# Fitting a nanobody to the helical surface of EngB

A surface rich in asparagine, glutamine and threonine poses a chemical problem: water already satisfies these side chains, so a binder must replace whatever hydrogen bonds it displaces. Our site on EngB, a probable GTP-binding protein from Mycoplasma pneumoniae, mixes such polar groups with hydrophobic ones across helices and adjoining loops.

Target sequence: MEARFLKSASDLESCPQDSVKEVCFMGRSNVGKSSLINAFFQKKLAKTSATPGRTQLLNFFEYNRKRFVDLPGYGFAKLSKVQKEAITNLLTQFLNFRQNLTGVVLVIDSGVVTVQDQEVVKTILQTGLNFLVIANKFDKLNQSERFHTQNKLAHFLKVNPNKCLFVSAKTGYNLQVMHKQIFELFKADGQAI

Starting nanobody: EVQLVESGGGLVEAGGSLRLSCVASGLTSSTGRLAWFRQVPGQEREFVSHINLVRDKTYYADSVKGRFTISRDNAKNAMYLQMNELKPDDTAVYYCAATRPSYYSSSFRIVYDFWGQGTQVTVSS

Folding the sequences together gives this model.
């Protein structure tokens, strides 16, 4: 079933009021999250549905009878302190208290991992939600470098290495594995894949 | 007003078990989280475990994972901490804590605004 935009929301109260399970996408603004989401949907929706201000909104999509939520990016250097705090509050409230949320895709830059990424991972771990770390922009590393980088990344984030997947939205590397693993986030706790 | 009352503490030998109870009143559907913390005199409070009330998901500190189990009984407005395989290092005052409804957070950290009086757990070697 083709992916489509559903709506935007500015707070938890304006999110869909149903029981449909959700997986969300998070990441810093400069990690290529929009390109990765469009590659996942196999359709240019994240940029097509973007308006001035949508980077500060929750954007809801339907794809293959599942709901996905694109969250605002964190770490925006150009935002005011008040705007940064509003985004952080929205992300924290959504991760902790959105009843429909069942899984989290955290998109990072495989070459640039920050303290804010660590803080987000801690928040995700404390929720008990299924999650997957997608390390984007991996297209220049060989397999040996990729293996070593994956273990360094997992250690820095303090997560199991099997929760990390290295991909390139630019070249298409590993996107089929990513596609399968993102849908697996809708499964009950404790399922390995 | 949210009120939290702990019970079930006591003296136990290493390897033993205790079950702590926290009776909570005044909670709303937007309270969000209930948690256990512990404190040794002269040290900061240490996170032990929480339960997310919205999704009924639990989380544990590494030091207690596999030995402690958090649960709740909505009918009794109670939260429990089953503590197994107790070690002398588990000796502390244990506190029940809750988040405030509709709390504004300026960080990725959740803030706990309501606390019980604490219950002493002593594990002898």
């Amino acid at each position: 079933m083709e992916a489509r935009f559903l709506k935007s929301a500015s707070d938890l109260e304006s999110c869909p009021q149903d029981s449909v399970k959700e997986v969300c996408f998070m990441g810093r603004s400069n990690v290529g999250k929009s390109s990765l989401i469009n590659a996942f949907f196999q359709k240019k929706l994240a940029k097509t549905s973007a308006t001035p201000g949508r980077t500060q909104l929750l954007n809801f999509f339907e794809y293959n009878r599942k709901r996905f939520v694109d969250l605002p990016g964190y770490g925006f250097a150009k935002l005011s302190k008040v705007q940064k705090e509003a985004i952080t509050n929205l992300l924290t409230q959504f991760l902790n208290f959105r009843q429909n949320l069942t899984g989290v895709v955290l998109v990072i830059d495989s070459g640039v991992v920050t303290v804010q990424d660590q803080e987000v991972v801690k928040t995700i771990l404390q929720t008990g939600l299924n999650f997957l770390v997608i390390a984007n922009k991996f297209d220049k590393l060989n397999q040996s470098e990729r293996f070593h980088t994956q273990n360094k990344l997992a250690h820095f984030l303090k997560v199991n290495p099997n929760k990390c997947l290295f991909v390139s939205a630019k070249t298409g590397y590993n996107l089929q594995v990513m596609h399968k693993q993102i849908f697996e986030l809708f499964k009950a706790d404790g399922q390995a894949i | 007003e949210v009120q939290l009352v702990e019970s079930g503490g006591g003296l136990v030998e290493a390897g033993g078990s205790l079950r702590l109870s926290c009776v909570a009143s005044g909670l709303t559907s937007s309270t969000g989280r209930l948690a256990w913390f512990r404190q040794v005199p002269g040290q900061e409070r240490e996170f032990v475990s929480h339960i997310n009330l919205v999704r009924d998901k639990t989380y544990y500190a590494d030091s207690v994972k596999g030995r402690f189990t958090i649960s709740r009984d909505n009918a009794k407005n109670a939260m429990y901490l089953q503590m197994n395989e107790l070690k002398p290092d588990d000796t502390a005052v244990y506190y029940c804590a809750a988040t405030r409804p509709s709390y504004y957070s300026s960080s990725f950290r959740i803030v706990y605004d309501f606390w019980g009086q604490g219950t002493q757990v002593t594990v002898s070697s």

All structures and binding effects here are computed estimates that await experimental confirmation. Numbering runs sequentially along each chain, without an antibody scheme. In each trial, a script makes swaps in the current lead, the best binder so far.

## Trial 1: Tyr59Met

Tyr59, in the binder's CDR2 loop, rests against target Leu125 and Gln126. With Tyr59Met, the prediction is no change from the current lead, which stays. Methionine keeps only the Gln126 contact, while binder His50 loses its hold on that residue, suggesting some slack at this edge.

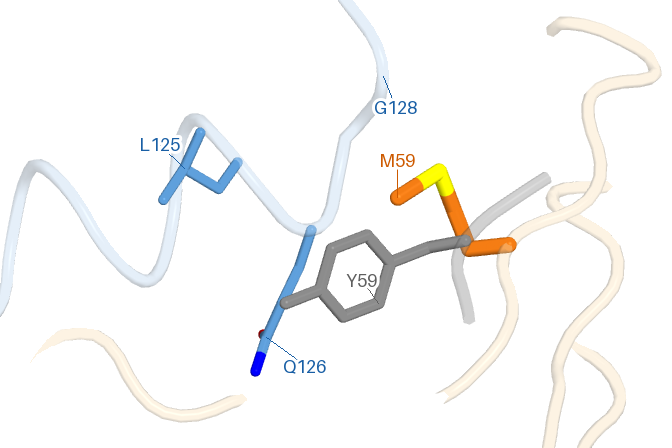
Tyr59Met near target Leu125, Gln126 and Gly128, with the old side chain gray, the new one orange and target residues blue. Only one of the repeated predictions is pictured each time, with dashes for its possible hydrogen bonds; some don't hold up in repeat predictions, and the text doesn't count them.

## Trial 2: Ser107Asn

Ser107, in CDR3, hydrogen-bonds through its backbone to target Thr92. The Ser107Asn variant shows essentially unchanged predicted binding and is not kept. Asparagine only grazes target Thr88 and Glu119, and the lost backbone bond appears dispensable.

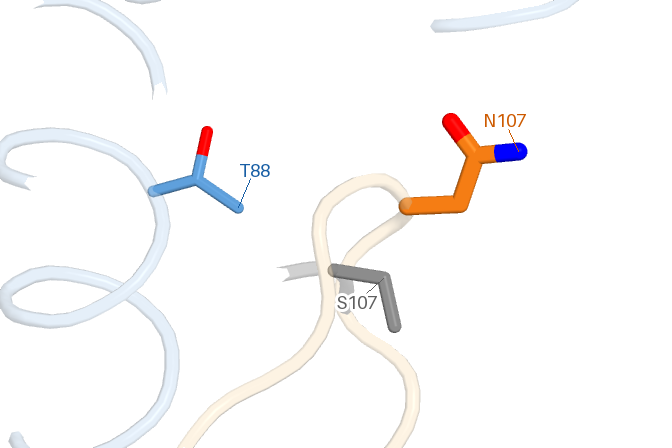
Ser107Asn beside target Thr88.

## Trial 3: Arg55Asn + Ser106Tyr

Arg55, in CDR2, hydrogen-bonds to the target backbone at Leu95, Asn96 and Arg98, while CDR3's Ser106 lies against target Glu85. For this binder, the pair is predicted to hinder binding severely and is dropped. No reliable bound arrangement emerges. Asparagine may be too short to replace arginine, but the bulky tyrosine could also be responsible.

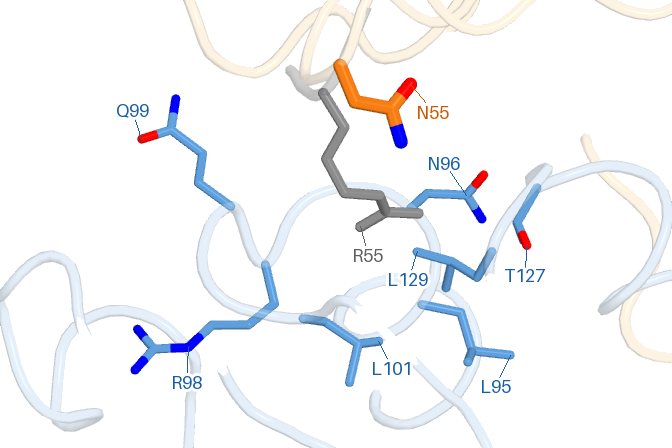
Arg55Asn among target Leu95, Asn96, Arg98 and Leu129.

## Trial 4: Tyr59Asp + Tyr103Asp

Binder Tyr59 meets target Leu125 and Gln126, and CDR3's Tyr103 brushes target Asn89 and Gln93. It would seem that these swaps leave predicted affinity far lower, so the starting design stays. The aspartates only skim target Gln126 and Gln93, respectively. Partly shielding carboxylates from water without positive partners is a plausible cost, though either swap could dominate.

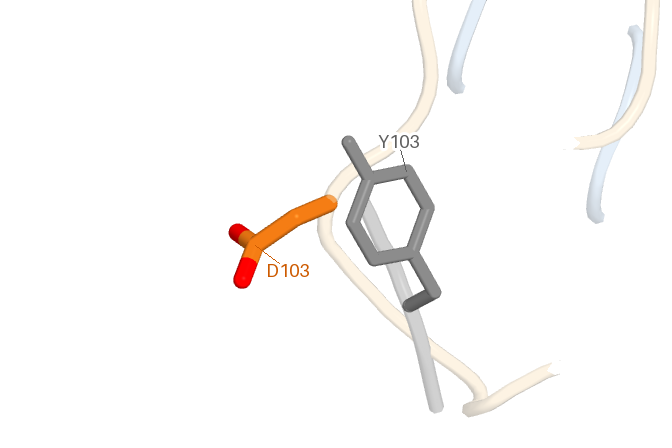
Tyr103Asp, with the old binder laid onto the new pose and no target residue near enough to draw.

## Trial 5: Arg33Met

Arg33, in CDR1, hydrogen-bonds to target Asn96. Arg33Met is predicted to yield a tighter binder, which becomes the current lead.

Methionine settles against target Phe97. Binder Asn52 gains a bond to the target's Asn96 side chain, and binder Arg55 trades a backbone bond at target Asn96 for one at Leu101. A flexible nonpolar chain probably suits the aromatic ring, and it may free Asn96 for a new partner.

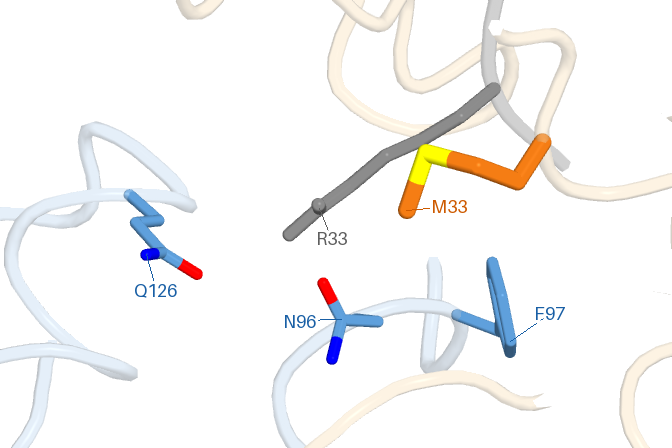
Arg33Met with target Asn96, Phe97 and Gln126.

## Trial 6: Arg109Lys

Arg109, in CDR3, has only glancing contact with target Thr92. For Arg109Lys, the computed result is no change from the current lead, and arginine stays. Lysine is just as peripheral and keeps the positive charge, which probably explains the tolerance.

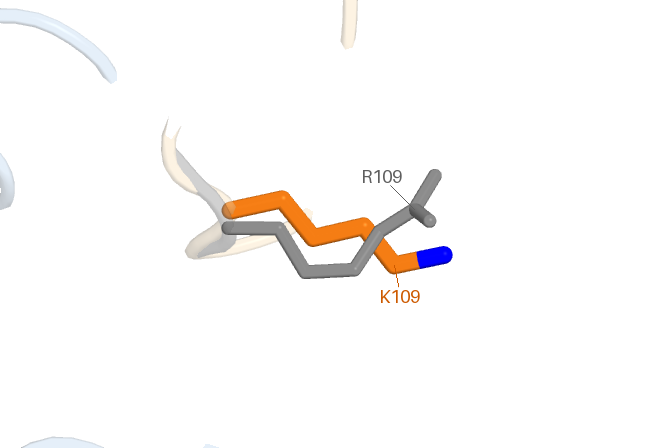
Arg109Lys, with no target residue close enough to show.

## Trial 7: Gly32Ile + Arg55Gln

Gly32, in CDR1, just reaches target Phe97. Binder Arg55 now bonds to the target backbone at Phe94, Leu95, Arg98 and Leu101 and leans on Leu129. The double variant shows poorer predicted binding and is set aside.

Isoleucine makes fuller contact with Phe97, but glutamine loses Phe94, Leu101 and Leu129. Its shorter reach may outweigh the added packing, although the swaps are not tested separately.

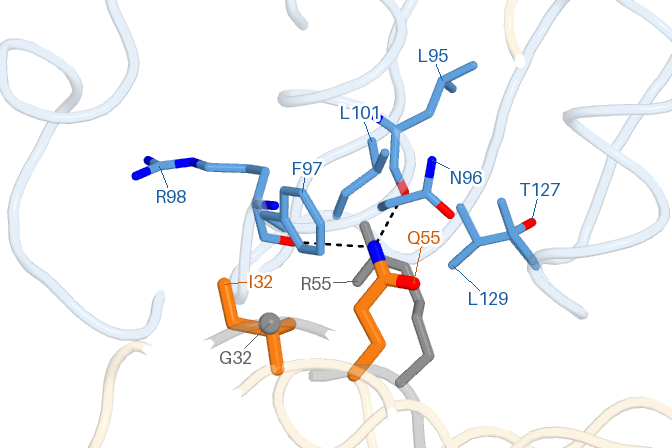
Gly32Ile + Arg55Gln around target Leu95, Phe97, Arg98 and Leu101.

## Trial 8: Phe108Ser + Ile110Tyr

In CDR3, Phe108 nestles among target Tyr74, Thr88, Leu91, Val120 and Thr123, while Ile110 touches target Phe97. Together, the swaps hinder modelled binding and are discarded.

Serine finds no lasting contact, whereas tyrosine spreads over target Thr92, Asn96 and Phe97 and hydrogen-bonds to Asn96. Those gains likely cannot repay the removal of a ring from a largely hydrophobic pocket.

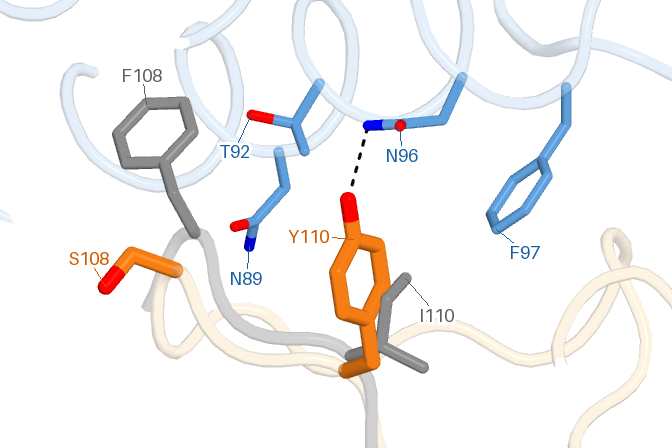
Phe108Ser + Ile110Tyr near target Asn89, Thr92, Asn96 and Phe97, with the old binder laid onto the new pose.

## Trial 9: Tyr103Trp

In the current lead, the backbone of Tyr103 bonds to target Asn89. Tyr103Trp seems to leave predicted affinity where it was, and is not adopted. Tryptophan merely brushes target Asn89 and Gln93, so the larger ring apparently finds nothing more to grip.

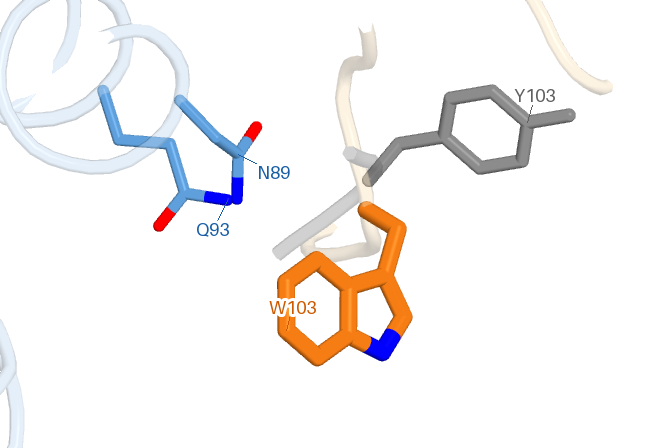
Tyr103Trp beside target Asn89 and Gln93.

## Trial 10: His50Ser + Arg109Tyr

His50, in CDR2, now only grazes target Gln126, as binder Arg109 does target Thr92. These swaps are predicted to yield a much looser binder and are rejected.

Serine has no stable partner, and tyrosine stays marginal. Binder Arg55 loses its bond to target Leu101, and binder Phe108 parts from target Tyr74, but these modest shifts do not explain so large a drop.

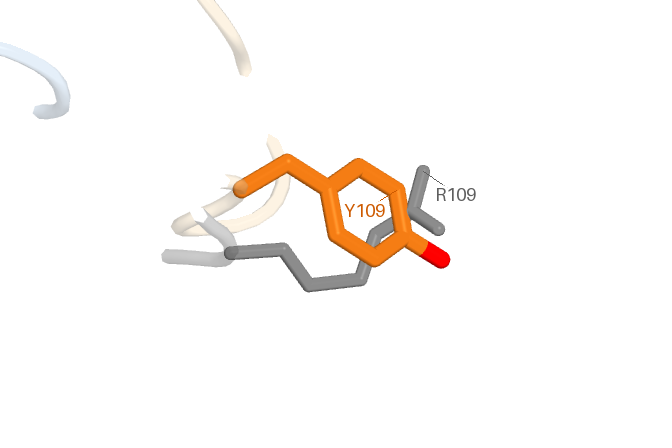
Arg109Tyr, with no target residue within drawing range.

## Trial 11: Arg55Glu + Ser106Arg

Binder Arg55 holds the target backbone around Leu95 and Arg98, while binder Ser106 lightly touches target Glu85 and Thr88. The prediction is a large regression from the current lead, and neither swap is kept.

The variant cannot be placed reliably on the target. A carboxylate should be a poor partner for the carbonyl oxygens that arginine engages, though the large new side chain at 106 may contribute.

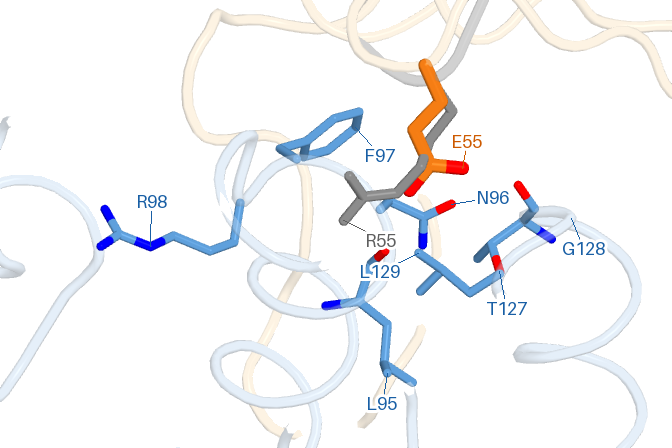
Arg55Glu laid onto the earlier design's pose, near target Leu95, Asn96, Arg98 and Leu129.

## Trial 12: Arg55Met

Here Arg55 changes alone, from the same position against the target's backbone and Leu129. The Arg55Met variant shows about the same predicted binding, so arginine stays.

Methionine lies along target Asn96 through Gln99 and against Leu101, without arginine's hydrogen bonds. Packing by a long nonpolar chain can apparently stand in for them, so positive charge seems optional here.

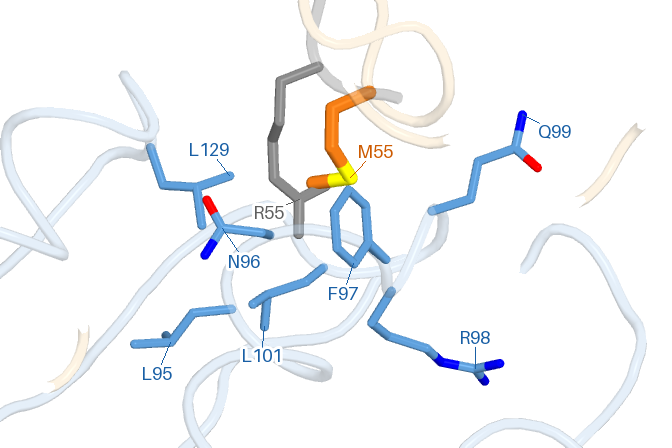
Arg55Met among target Asn96, Phe97, Arg98, Gln99 and Leu101.

## Trial 13: Tyr103Ser + Ser106Ile

Binder Tyr103 makes its backbone bond to target Asn89, and binder Ser106 sits at the fringe of target Glu85 and Thr88. For this binder, the pair is predicted to help binding, and both swaps join the current lead.

The backbone of Ser103 bonds to target Gln93, while Ile106 has no persistent contact. Binder Ser105 gains packing with target Thr92, and binder Met33 with target Asn96. CDR3 may sit better along the helix, but neither swap can be credited alone.

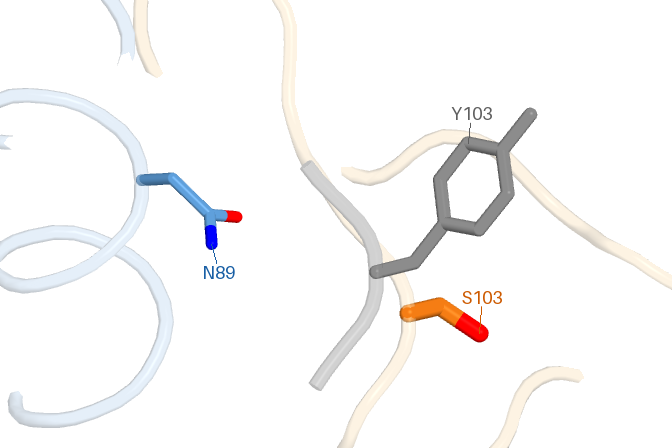
Tyr103Ser beside target Asn89.

## Trial 14: Pro101Lys

Pro101, in CDR3, rests on target Phe97. It would seem that Pro101Lys leaves predicted affinity higher, and it is carried forward.

Lysine keeps the Phe97 contact, and the backbone of neighbouring Ser102 gains a hydrogen bond to target Gln93. Removing proline's rigid ring plausibly lets the loop adjust, while lysine's methylene groups still cover the aromatic surface.

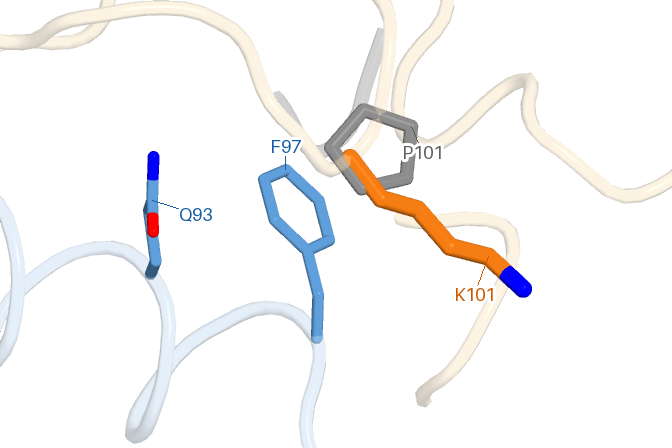
Pro101Lys with target Gln93 and Phe97.

## Trial 15: Asn52Ile + Arg55Phe

Asn52, in CDR2, bonds to both the backbone and side chain of target Asn96, and binder Arg55 engages the target backbone nearby. Applied together, the swaps yield a far looser binder in the prediction and are dropped.

The binder docks differently, with Ile52 on target Asn89 and Gln93, and Phe55 on target Glu85, Ala86 and Asn89. Removing both polar side chains may take away what holds CDR2 in register.

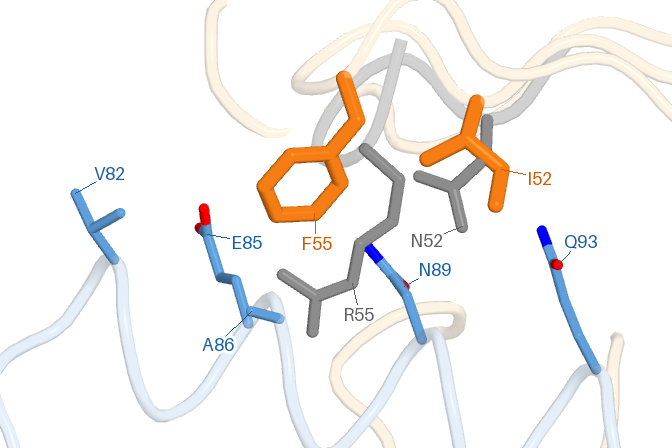
Asn52Ile + Arg55Phe near target Glu85, Ala86, Asn89 and Gln93, with the old binder laid onto the new pose.

## Trial 16: Thr99Ala + Ser103Arg

Thr99, in CDR3, skims target Phe97, and the backbone of binder Ser103 bonds to target Gln93. The computed outcome is no change from the current lead, which stays.

Alanine makes no steady contact. The backbone of Arg103 bonds to target Asn89 as well as Gln93, while binder Ser105 loses a bond to Asn89, so gains and losses may cancel.

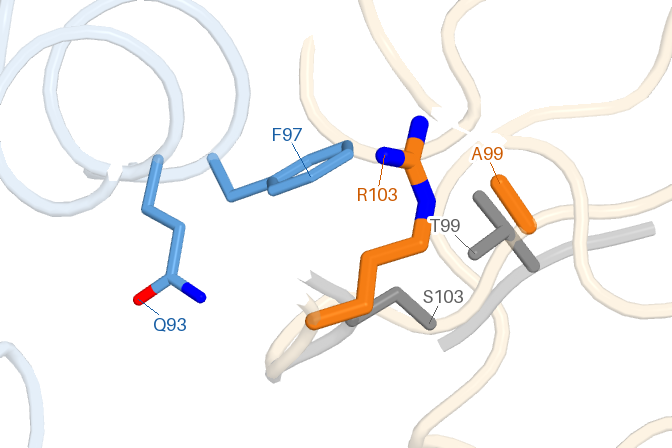
Thr99Ala + Ser103Arg with target Gln93 and Phe97.

## Trial 17: Arg55Phe + Arg100Lys

Binder Arg55 reaches the target's backbone and Leu129, while CDR3's Arg100 grazes target Phe97. The variant shows essentially unchanged predicted binding and is not retained.

Lysine remains peripheral, but phenylalanine fits against target Leu95, Asn96, Arg98, Leu101, Thr127 and Leu129. As with methionine, packing seems to replace hydrogen bonding. This points to Asn52Ile, alone or in combination, as the likely trouble in trial 15.

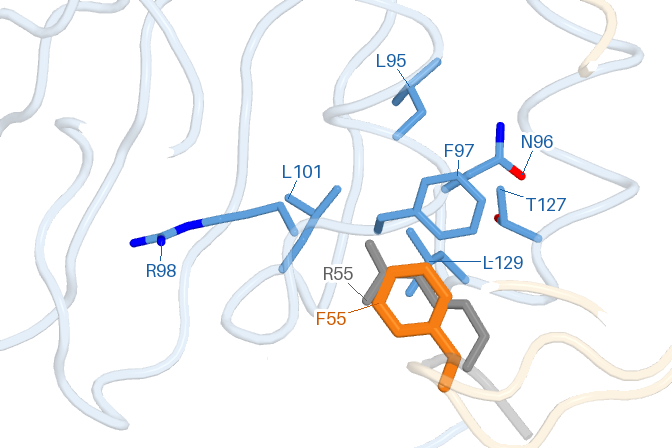
Arg55Phe among target Leu95, Leu101, Thr127 and Leu129.

## Trial 18: Val54Asn + Asp56Val

In CDR2, Val54 lies against target Phe97 and Gln99, and Asp56 just reaches target Ile193. The pair is expected to hinder binding and is not kept.

Asparagine retains Phe97 and bonds to the backbone of target Asn96, but loses Gln99. The new valine finds no regular partner, and binder Arg55, Ser105 and Ile110 each give up some contact. The added bond probably fails to offset this wider loosening.

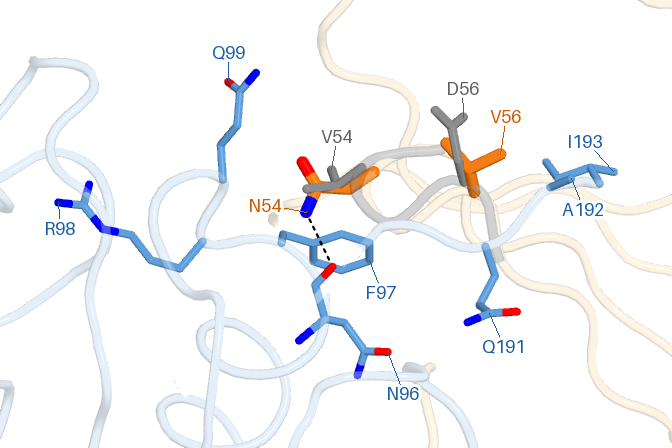
Val54Asn + Asp56Val near target Asn96, Phe97, Gln99 and Ile193.

## What this target wants from a binder

The best design comes from trial 14 and carries Arg33Met + Pro101Lys + Tyr103Ser + Ser106Ile. Its predicted binding is far better than that of the starting nanobody.

Final sequence: EVQLVESGGGLVEAGGSLRLSCVASGLTSSTGMLAWFRQVPGQEREFVSHINLVRDKTYYADSVKGRFTISRDNAKNAMYLQMNELKPDDTAVYYCAATRKSSYSISFRIVYDFWGQGTQVTVSS

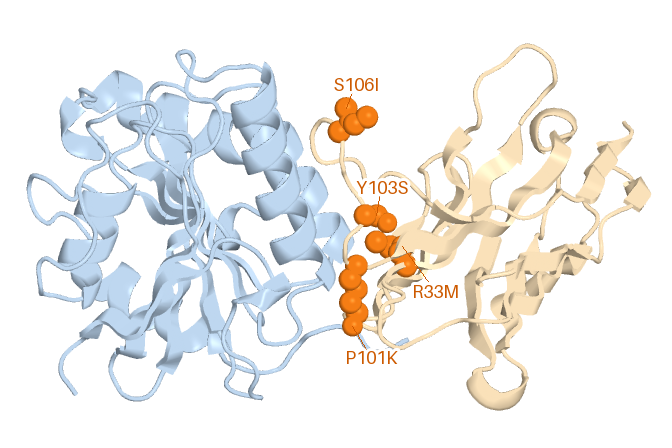
The final complex, with the target pale blue, the binder pale orange and side chains that differ from the start as orange spheres.

The predictions favor nonpolar contact in two places. Target Phe97 is surrounded by binder Met33, Val54, Ile110 and the chain of Lys101. Separately, the ring of binder Phe108 sits among target Thr88, Leu91 and Val120, where a large hydrophobic side chain looks worth keeping.

In CDR2, they favor a hydrogen-bonding side chain at 52, facing target Asn96, and a long or bulky one at 55. Arginine serves there by bonding to the target backbone, while methionine and phenylalanine appear to do about as well by packing.

In CDR3, they favor a loop whose backbone can meet the target's amides, with Ser102 and Ser103 bonding to target Gln93 and Ser105 to target Asn89. Lysine is preferred to proline at 101, whereas position 103 accepts quite varied side chains.

The predictions disfavor shorter polar or acidic residues at 55, aspartates at 59 and 103, serine at 108, and making both 52 and 55 nonpolar. His50Ser + Arg109Tyr and Val54Asn + Asp56Val also fare poorly. All of these warnings come from paired swaps, so blame on any single residue remains an inference.